# Minibinder mutations against a phasin family protein

The target is a phasin family protein from Actinomycetes.

Target sequence: MADSTSNKSTGGAADKGADKGAFDEAVARGQEVFETTEARIRELNEQIIDAAKKTGSTSLDTYEKALSSILEYETKAAEATQIDFVNAVTKAHVSFVTDMSKAFTDAAREMLK

Starting binder: SFKEFLEMEKRFARLTAKEAGLDDDDAEEFIAKAERIEKKFDPFEAFLLIPLLFIEFLLKIAKKLKKKKKKKNN

Structure prediction before any mutation:
């Protein structure tokens, strides 16, 4: 495998050392993960909605796990920046999204009764 | 409601850029993408996708903060 050299001379990261390189990689990975994950979420959500009509709350559990994975990724991406402000914003945003998602999933469970 | 969630996300993005001492180019980009998602996807899909957009926005803010660290007073 020749890919071990892929991080050699990590271009733009050279002047600030590994910290800068890890940050730039997190930014690039975030954009690529978003694009890949968006397509996966569209497919997963279509399957979840169809399954919810057939299986009820079990599909909402899967939905909640998917959201939790996204929020965990958000937290880890923010931690990779090593910027306290970004981490603080992330914690508030994760809490807000979590609270709102409970309102949405509770409403969906009511509709499935 | 999801409209209230979306409005709060928009405010959150703008406040984040303002508190970072940055222009709101990245926040407006996030908002535009989130509005497109609202129109194309149902609320459950959008509720998964919008946090992903926010991650992208946060990483752009983080990148700019590392470049613009010297002239901020707050």
């Amino acid at each position: 495998m020749a890919d071990s050299t892929s991080n050699k001379s990590t271009g733009g990261a050279a002047d600030k050392g590994a910290d800068k390189g890890a940050f730039d990689e997190a930014v690039a990975r975030g954009q690529e993960v978003f694009e890949t994950t968006e397509a996966r979420i569209r497919e997963l959500n279509e399957q979840i909605i169809d399954a919810a009509k057939k299986t009820g709350s079990t599909s909402l559990d899967t939905y909640e796990k998917a959201l939790s994975s996204i929020l965990e990724y958000e937290t880890k991406a923010a931690e990779a920046t090593q910027i306290d402000f970004v981490n603080a914003v992330t914690k508030a945003h994760v809490s807000f999204v979590t609270d709102m998602s409970k309102a949405f999933t509770d409403a969906a469970r009511e509709m499935l009764k | 409601s999801f409209k209230e969630f979306l409005e709060m996300e928009k405010r959150f993005a703008r406040l984040t850029a303002k508190e970072a001492g940055l222009d709101d180019d990245d926040a407006e980009e996030f908002i535009a993408k989130a509005e497109r998602i609202e129109k194309k996807f149902d609320p459950f899909e959008a509720f998964l996708l919008i946090p992903l957009l926010f991650i992208e926005f946060l990483l752009k803010i983080a990148k700019k903060l590392k470049k613009k660290k010297k002239k901020k007073n707050n």

All structures and outcomes here are computed predictions, and none is an experimental measurement.

## Design 1

The binder changes M to G at position 8, in helix 1, and P to T at position 51, in helix 3. M8 rests against target F96, and P51 against target V97.

Predicted affinity increases, making this the current lead. G8 only grazes F96, while T51 settles against target I70. Removing a proline may relieve strain in the helix, though neither mutation is tested alone.

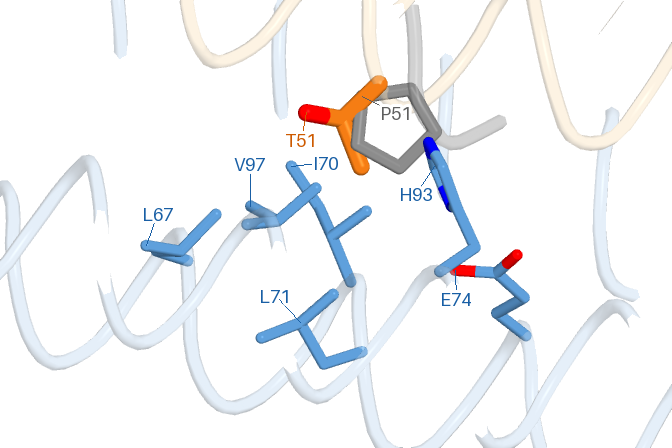
P to T at position 51 near target I70 and V97, with the old side chain gray, the new one orange and target residues blue. Each close-up shows one of several predicted models, with close polar atoms joined by dashes; the text follows the consensus of the predictions, so the two can differ.

## Design 2

This design combines E to V at position 4, L to M at 59, A to Q at 62 and K to Y at 66. A62 sits against target T81, E4 and L59 make only glancing contacts, and K66 has no lasting partner.

The result is a decrease in predicted affinity, so design 1 remains the current lead. V4 reaches target M100, M59 meets A77, Q62 keeps T81 and Y66 brushes F23. These contacts don't explain the drop.

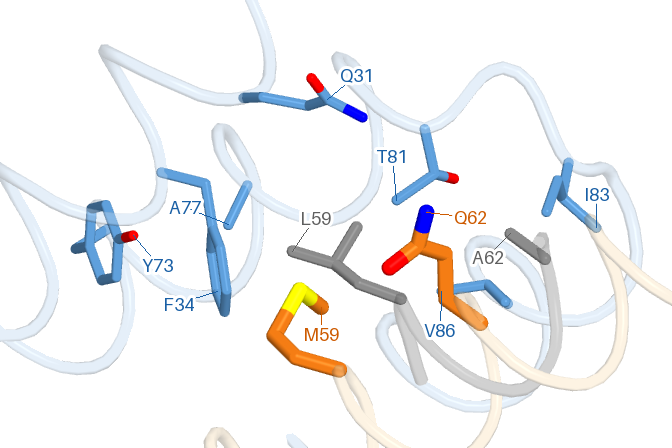
A to Q at position 62 and L to M at 59, with target A77, T81 and I83.

## Design 3

The mutations are E to A at position 4, F to M at 12, D to E at 25 and L to I at 48. F12 covers target A92, H93 and F96, and L48 lies against target Y63, L67 and I70. E4 skims the target, while D25, in helix 2, stays clear.

Predicted affinity goes up, and all four mutations enter the current lead. M12 keeps H93 and F96, I48 contacts target I41 and Y63, and A4 and E25 remain peripheral. Flexible methionine may fit the aromatic surface more easily, but its contribution isn't isolated.

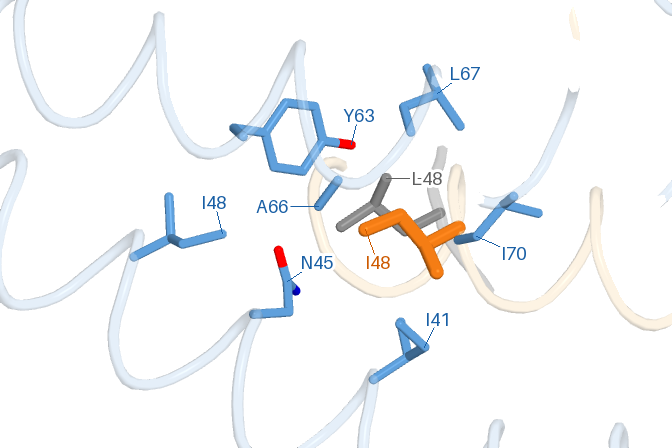
L to I at position 48, among target I41, Y63, L67 and I70.

## Design 4

Here the mutation is F to Y at position 44, near the start of helix 3. F44 nestles among target I49, L60, Y63, F104 and A108, with a backbone hydrogen bond to Y63.

Predicted affinity holds steady, and the mutation is not kept. Y44 adds a hydrogen bond to the backbone of F104 but gives up I49 and L60. The polar gain may simply offset the lost packing.

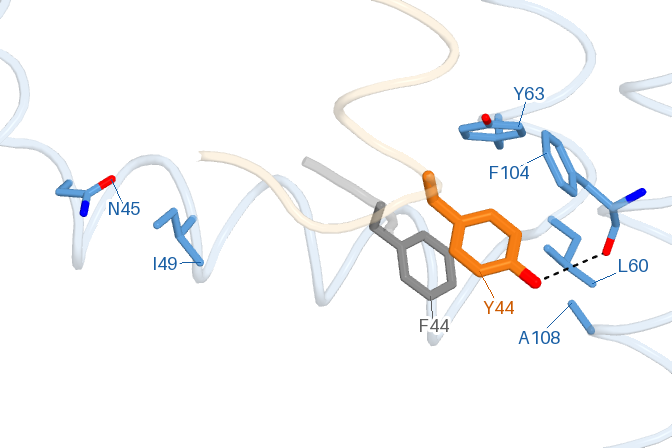
F to Y at position 44, with target L60, Y63, F104 and A108.

## Design 5

The loop before helix 3 changes F to L at position 41. F41 leans on target R42.

There is no real change in predicted affinity, so F41 stays. L41 finds no consistent partner. An aromatic ring can pair favorably with arginine, but this pairing appears dispensable.

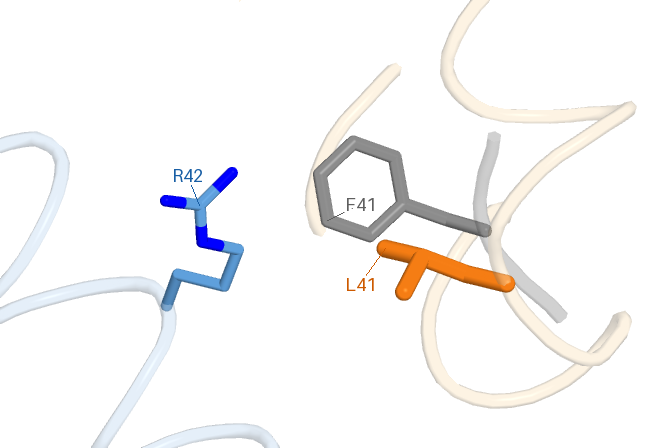
F to L at position 41, beside target R42.

## Design 6

This design has E to D at position 9, D to E at 42, F to Y at 47 and E to S at 56. E9 hydrogen-bonds to target H93 and lies along H93 and F96. F47 contacts target L67, V97, M100 and S101, while D42 and E56 are marginal.

Predicted affinity falls, leaving design 3 as the current lead. D9 keeps the hydrogen bond but loses the packing, and Y47 contacts only target M100 and F104. E42 meets target I49, and S56 grazes Q31. The shorter acid or a hydroxyl in nonpolar surroundings could be responsible.

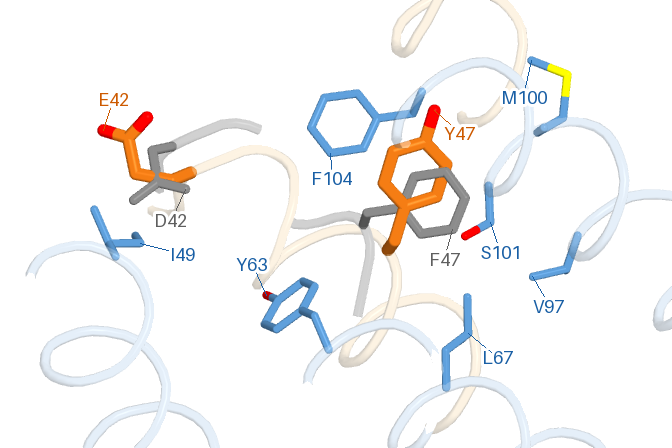
F to Y at position 47 and D to E at 42, with target I49, L67, M100 and F104.

## Design 7

The binder takes F to P at position 44 and E to D at 56. F44 spans the patch around target L60, Y63 and F104, while E56 just brushes target F34.

Predicted affinity is essentially unchanged, and neither mutation carries forward. P44 retains Y63 and F104, and D56 stays marginal. Proline is often comfortable at the start of a helix, and binder F47 now also contacts Y63 and F104, perhaps compensating for the missing aromatic ring.

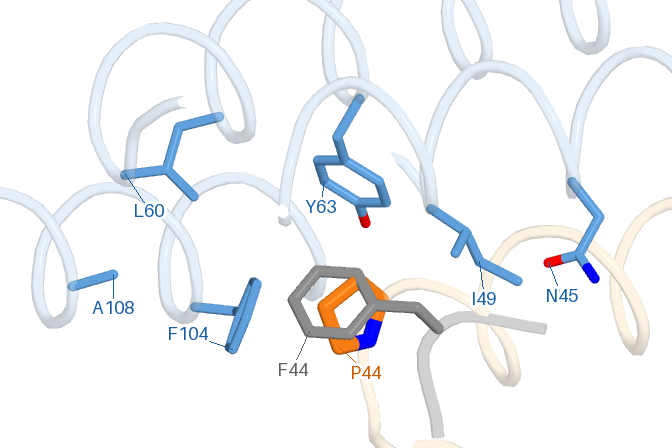
F to P at position 44, with target L60, Y63, F104 and A108.

## Design 8

In helix 1, the mutation is E to D at position 19. E19 lies against target F85.

The two acids give similar predicted affinity, so the current lead keeps E19. D19 still reaches F85, suggesting that this contact doesn't need the extra length.

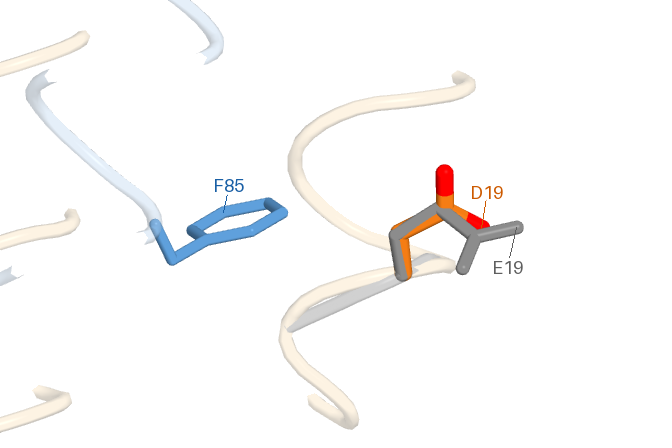
E to D at position 19 beside target F85, with the old binder overlaid on the new pose.

## Design 9

Helix 3 receives E to L at position 45, L to A at 58, K to L at 60 and A to D at 62. E45 touches target N45 and sits near the like-charged E46. L58 contacts target V86, V89 and T90, A62 contacts target F23 and T81, and K60 has no regular partner.

Predicted affinity stays level, and the set is dropped. L45 and L60 make no stable contacts, and A58 retains only faint ones. D62 rests on T81 and V86 and hydrogen-bonds to the target backbone at Q82 and loop residue I83. Loops often expose backbone NH groups that suit aspartate, so gains there may balance losses elsewhere.

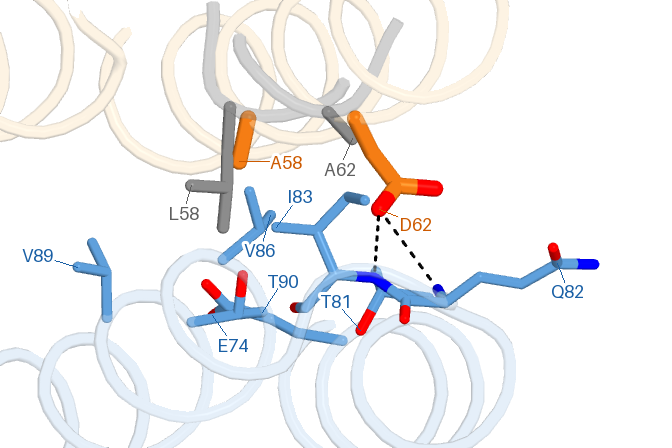
A to D at position 62 and L to A at 58, with target Q82, I83, V86 and T90.

## Design 10

This design changes F to V at position 47, in helix 3. F47 sits against target L67, V97, M100 and S101.

Predicted affinity increases, and this becomes the current lead. V47 contacts target Y63, L67 and F104. Nearby, binder F5 gains F104, and binder F44 gains target T105 while losing its backbone hydrogen bond. A compact nonpolar side chain probably lets the neighboring helices fit together better than a bulky ring does.

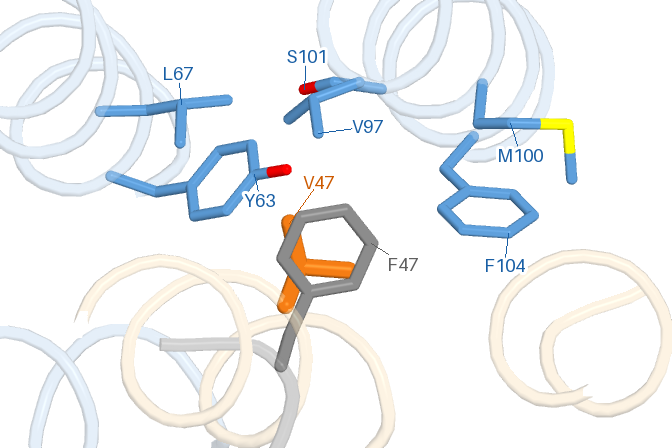
F to V at position 47, among target Y63, L67, M100 and F104.

## Design 11

Toward the binder's C-terminus, the mutation is K to S at position 70. K70 has no persistent contact with the target.

Predicted affinity is about the same, and K70 stays. S70 also makes no lasting contact, as expected for a position outside the interface.

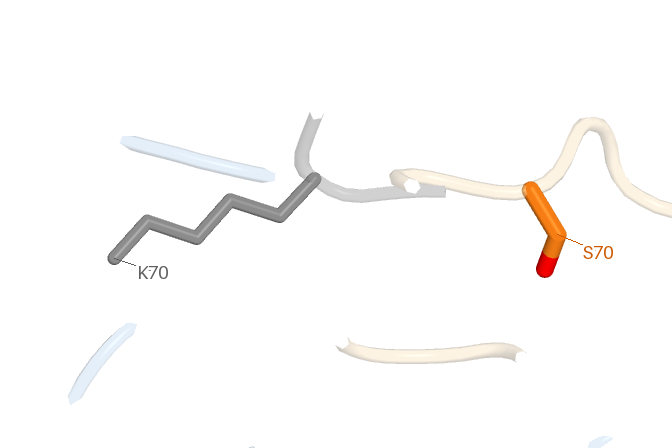
K to S at position 70, with the old binder overlaid on the new pose and no target residue close enough to draw.

## Design 12

The mutations are I to A at position 37, in helix 2, and T to I at 51. I37 does not engage the target, while T51 rests on target I70.

This pair decreases predicted affinity, so design 10 remains the current lead. A37 stays clear of the target. I51 keeps I70 and adds target V97, but binder V47 loses target Y63, and binder F44 loses T105 and A108 despite regaining its hydrogen bond. The larger side chain may push the helices apart, or A37 may weaken the binder's own core.

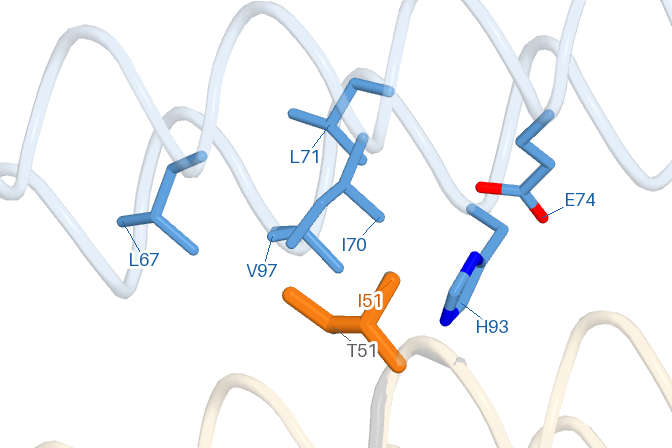
T to I at position 51, with target L67, I70 and V97.

## Design 13

I to L at position 48 restores the starting residue. In the current lead, I48 contacts target Y63, A66 and I70.

Predicted affinity shows no clear change, and I48 is retained. The pose shifts, and L48 adds target I41 and L67 to those contacts. Either aliphatic shape seems acceptable, which hints that the gain in design 3 came from its other mutations.

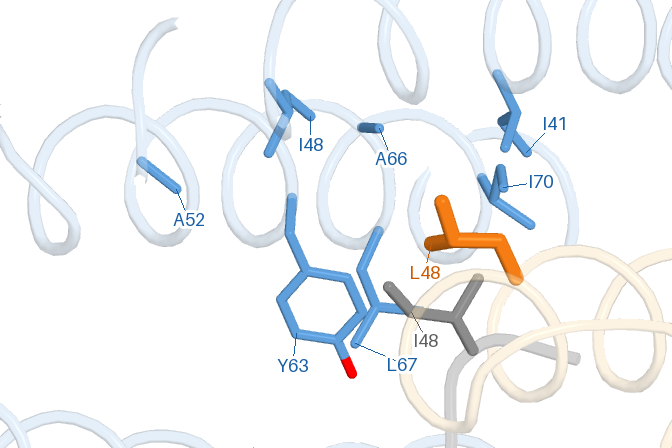
I to L at position 48, with target I41, Y63, A66, L67 and I70.

## Design 14

The charge is reversed with K to E at position 66. K66 hydrogen-bonds to the backbone of target T81 and lies against I83.

Predicted affinity remains comparable, so the current lead keeps lysine. The pose moves, E66 meets target F23, and binder L58 loses target V86. The lysine's hydrogen bond appears replaceable, although the new pose complicates the comparison.

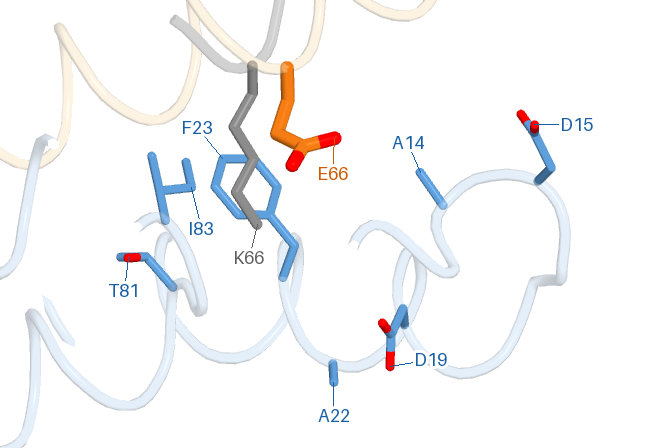
K to E at position 66, with target F23, T81 and I83.

## Design 15

This design pairs L to V at position 52 with E to D at 56. L52 contacts target I70, and E56 has no steady partner.

Predicted affinity neither rises nor falls appreciably, and both mutations are set aside. V52 keeps I70 and adds target N45, while D56 sits near the like-charged target E38. A smaller hydrophobe seems sufficient at 52, and any repulsion is apparently minor or offset.

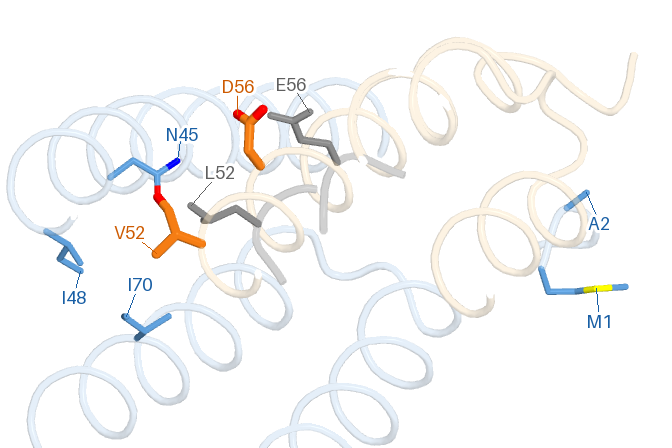
L to V at position 52 and E to D at 56, with target N45 and I70.

## Design 16

The binder changes K to E at position 69 and K to A at 70. Neither lysine makes sustained contact with the target.

Predicted affinity is again similar, so both lysines stay. The pose shifts, but E69 and A70 remain unengaged. Positive charge at these positions seems to matter little.

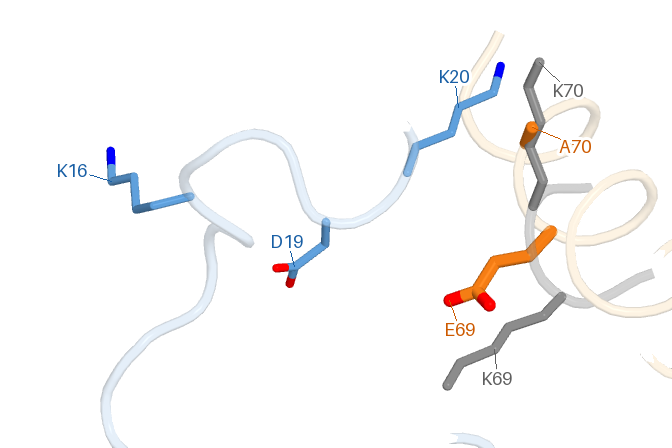
K to A at position 70 and K to E at 69, with target K16, D19 and K20.

## Design 17

The mutation is L to N at position 58. L58 lies against target V86, V89 and T90.

The swap leaves predicted affinity roughly where it was and is not adopted. N58 keeps V89 and hydrogen-bonds to T90 and the backbone of V86. Those bonds plausibly make up for the lost hydrophobic packing.

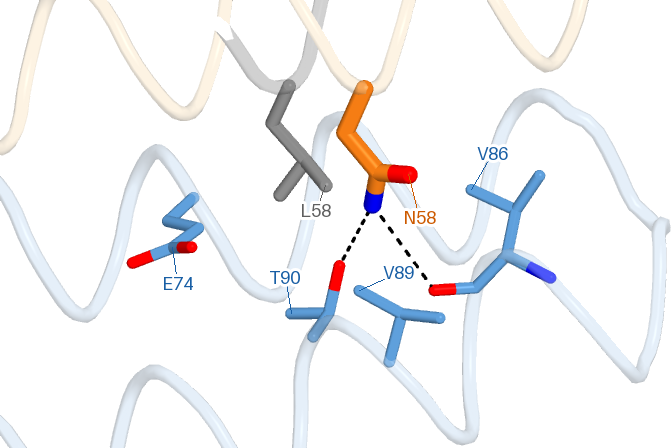
L to N at position 58, with target V86, V89 and T90.

## What this target wants from a binder

Design 10 is the best overall, with a confidently modelled interface and predicted affinity far above that of the starting binder. It carries A4, G8, M12, E25, V47, I48 and T51.

Final binder: SFKAFLEGEKRMARLTAKEAGLDDEDAEEFIAKAERIEKKFDPFEAVILITLLFIEFLLKIAKKLKKKKKKKNN

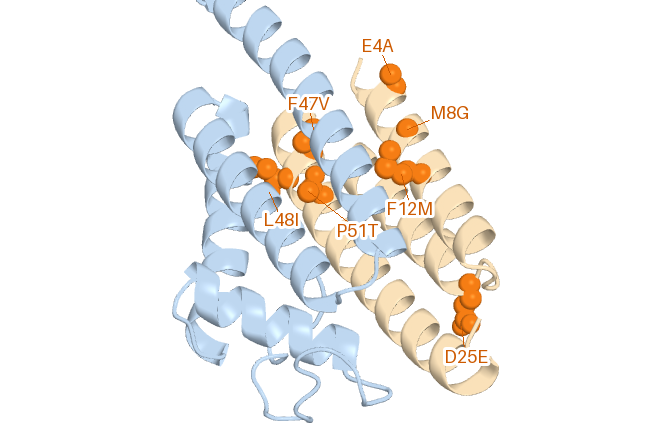
The final complex, with the target pale blue, the binder pale orange and side chains that differ from the start as orange spheres.

The predictions favor a largely nonpolar face laid against the target's helices. From binder helix 1, F2 and F5 meet target F104, E9 and M12 meet H93 and F96, and T16, E19 and A20 meet F85. Glutamate at 9 supplies both a hydrogen bond and packing.

On binder helix 3, positions 44, 47, 48, 51 and 52 cover the patch around target Y63, L67, I70 and F104. The clearest preference is for compact, nonpolar valine over phenylalanine at 47. Position 44 accepts F, Y or P, and aliphatic residues suit 48 and 52. Threonine at 51 belongs to an improved design, although it is never tested alone.

Farther along, binder F54 and L58 meet target V89, while A62, L65 and K66 contact T81 or I83. Polar residues appear tolerated at 58 and 62 when they find hydrogen-bond partners.

The predictions argue against an aromatic ring at 47. More tentatively, since these come only in combinations, they discourage isoleucine at 51, alanine at 37 and a shorter acid at 9. Changes at 69 and 70 offer no predicted benefit, and extra contacts alone are a poor guide to predicted affinity.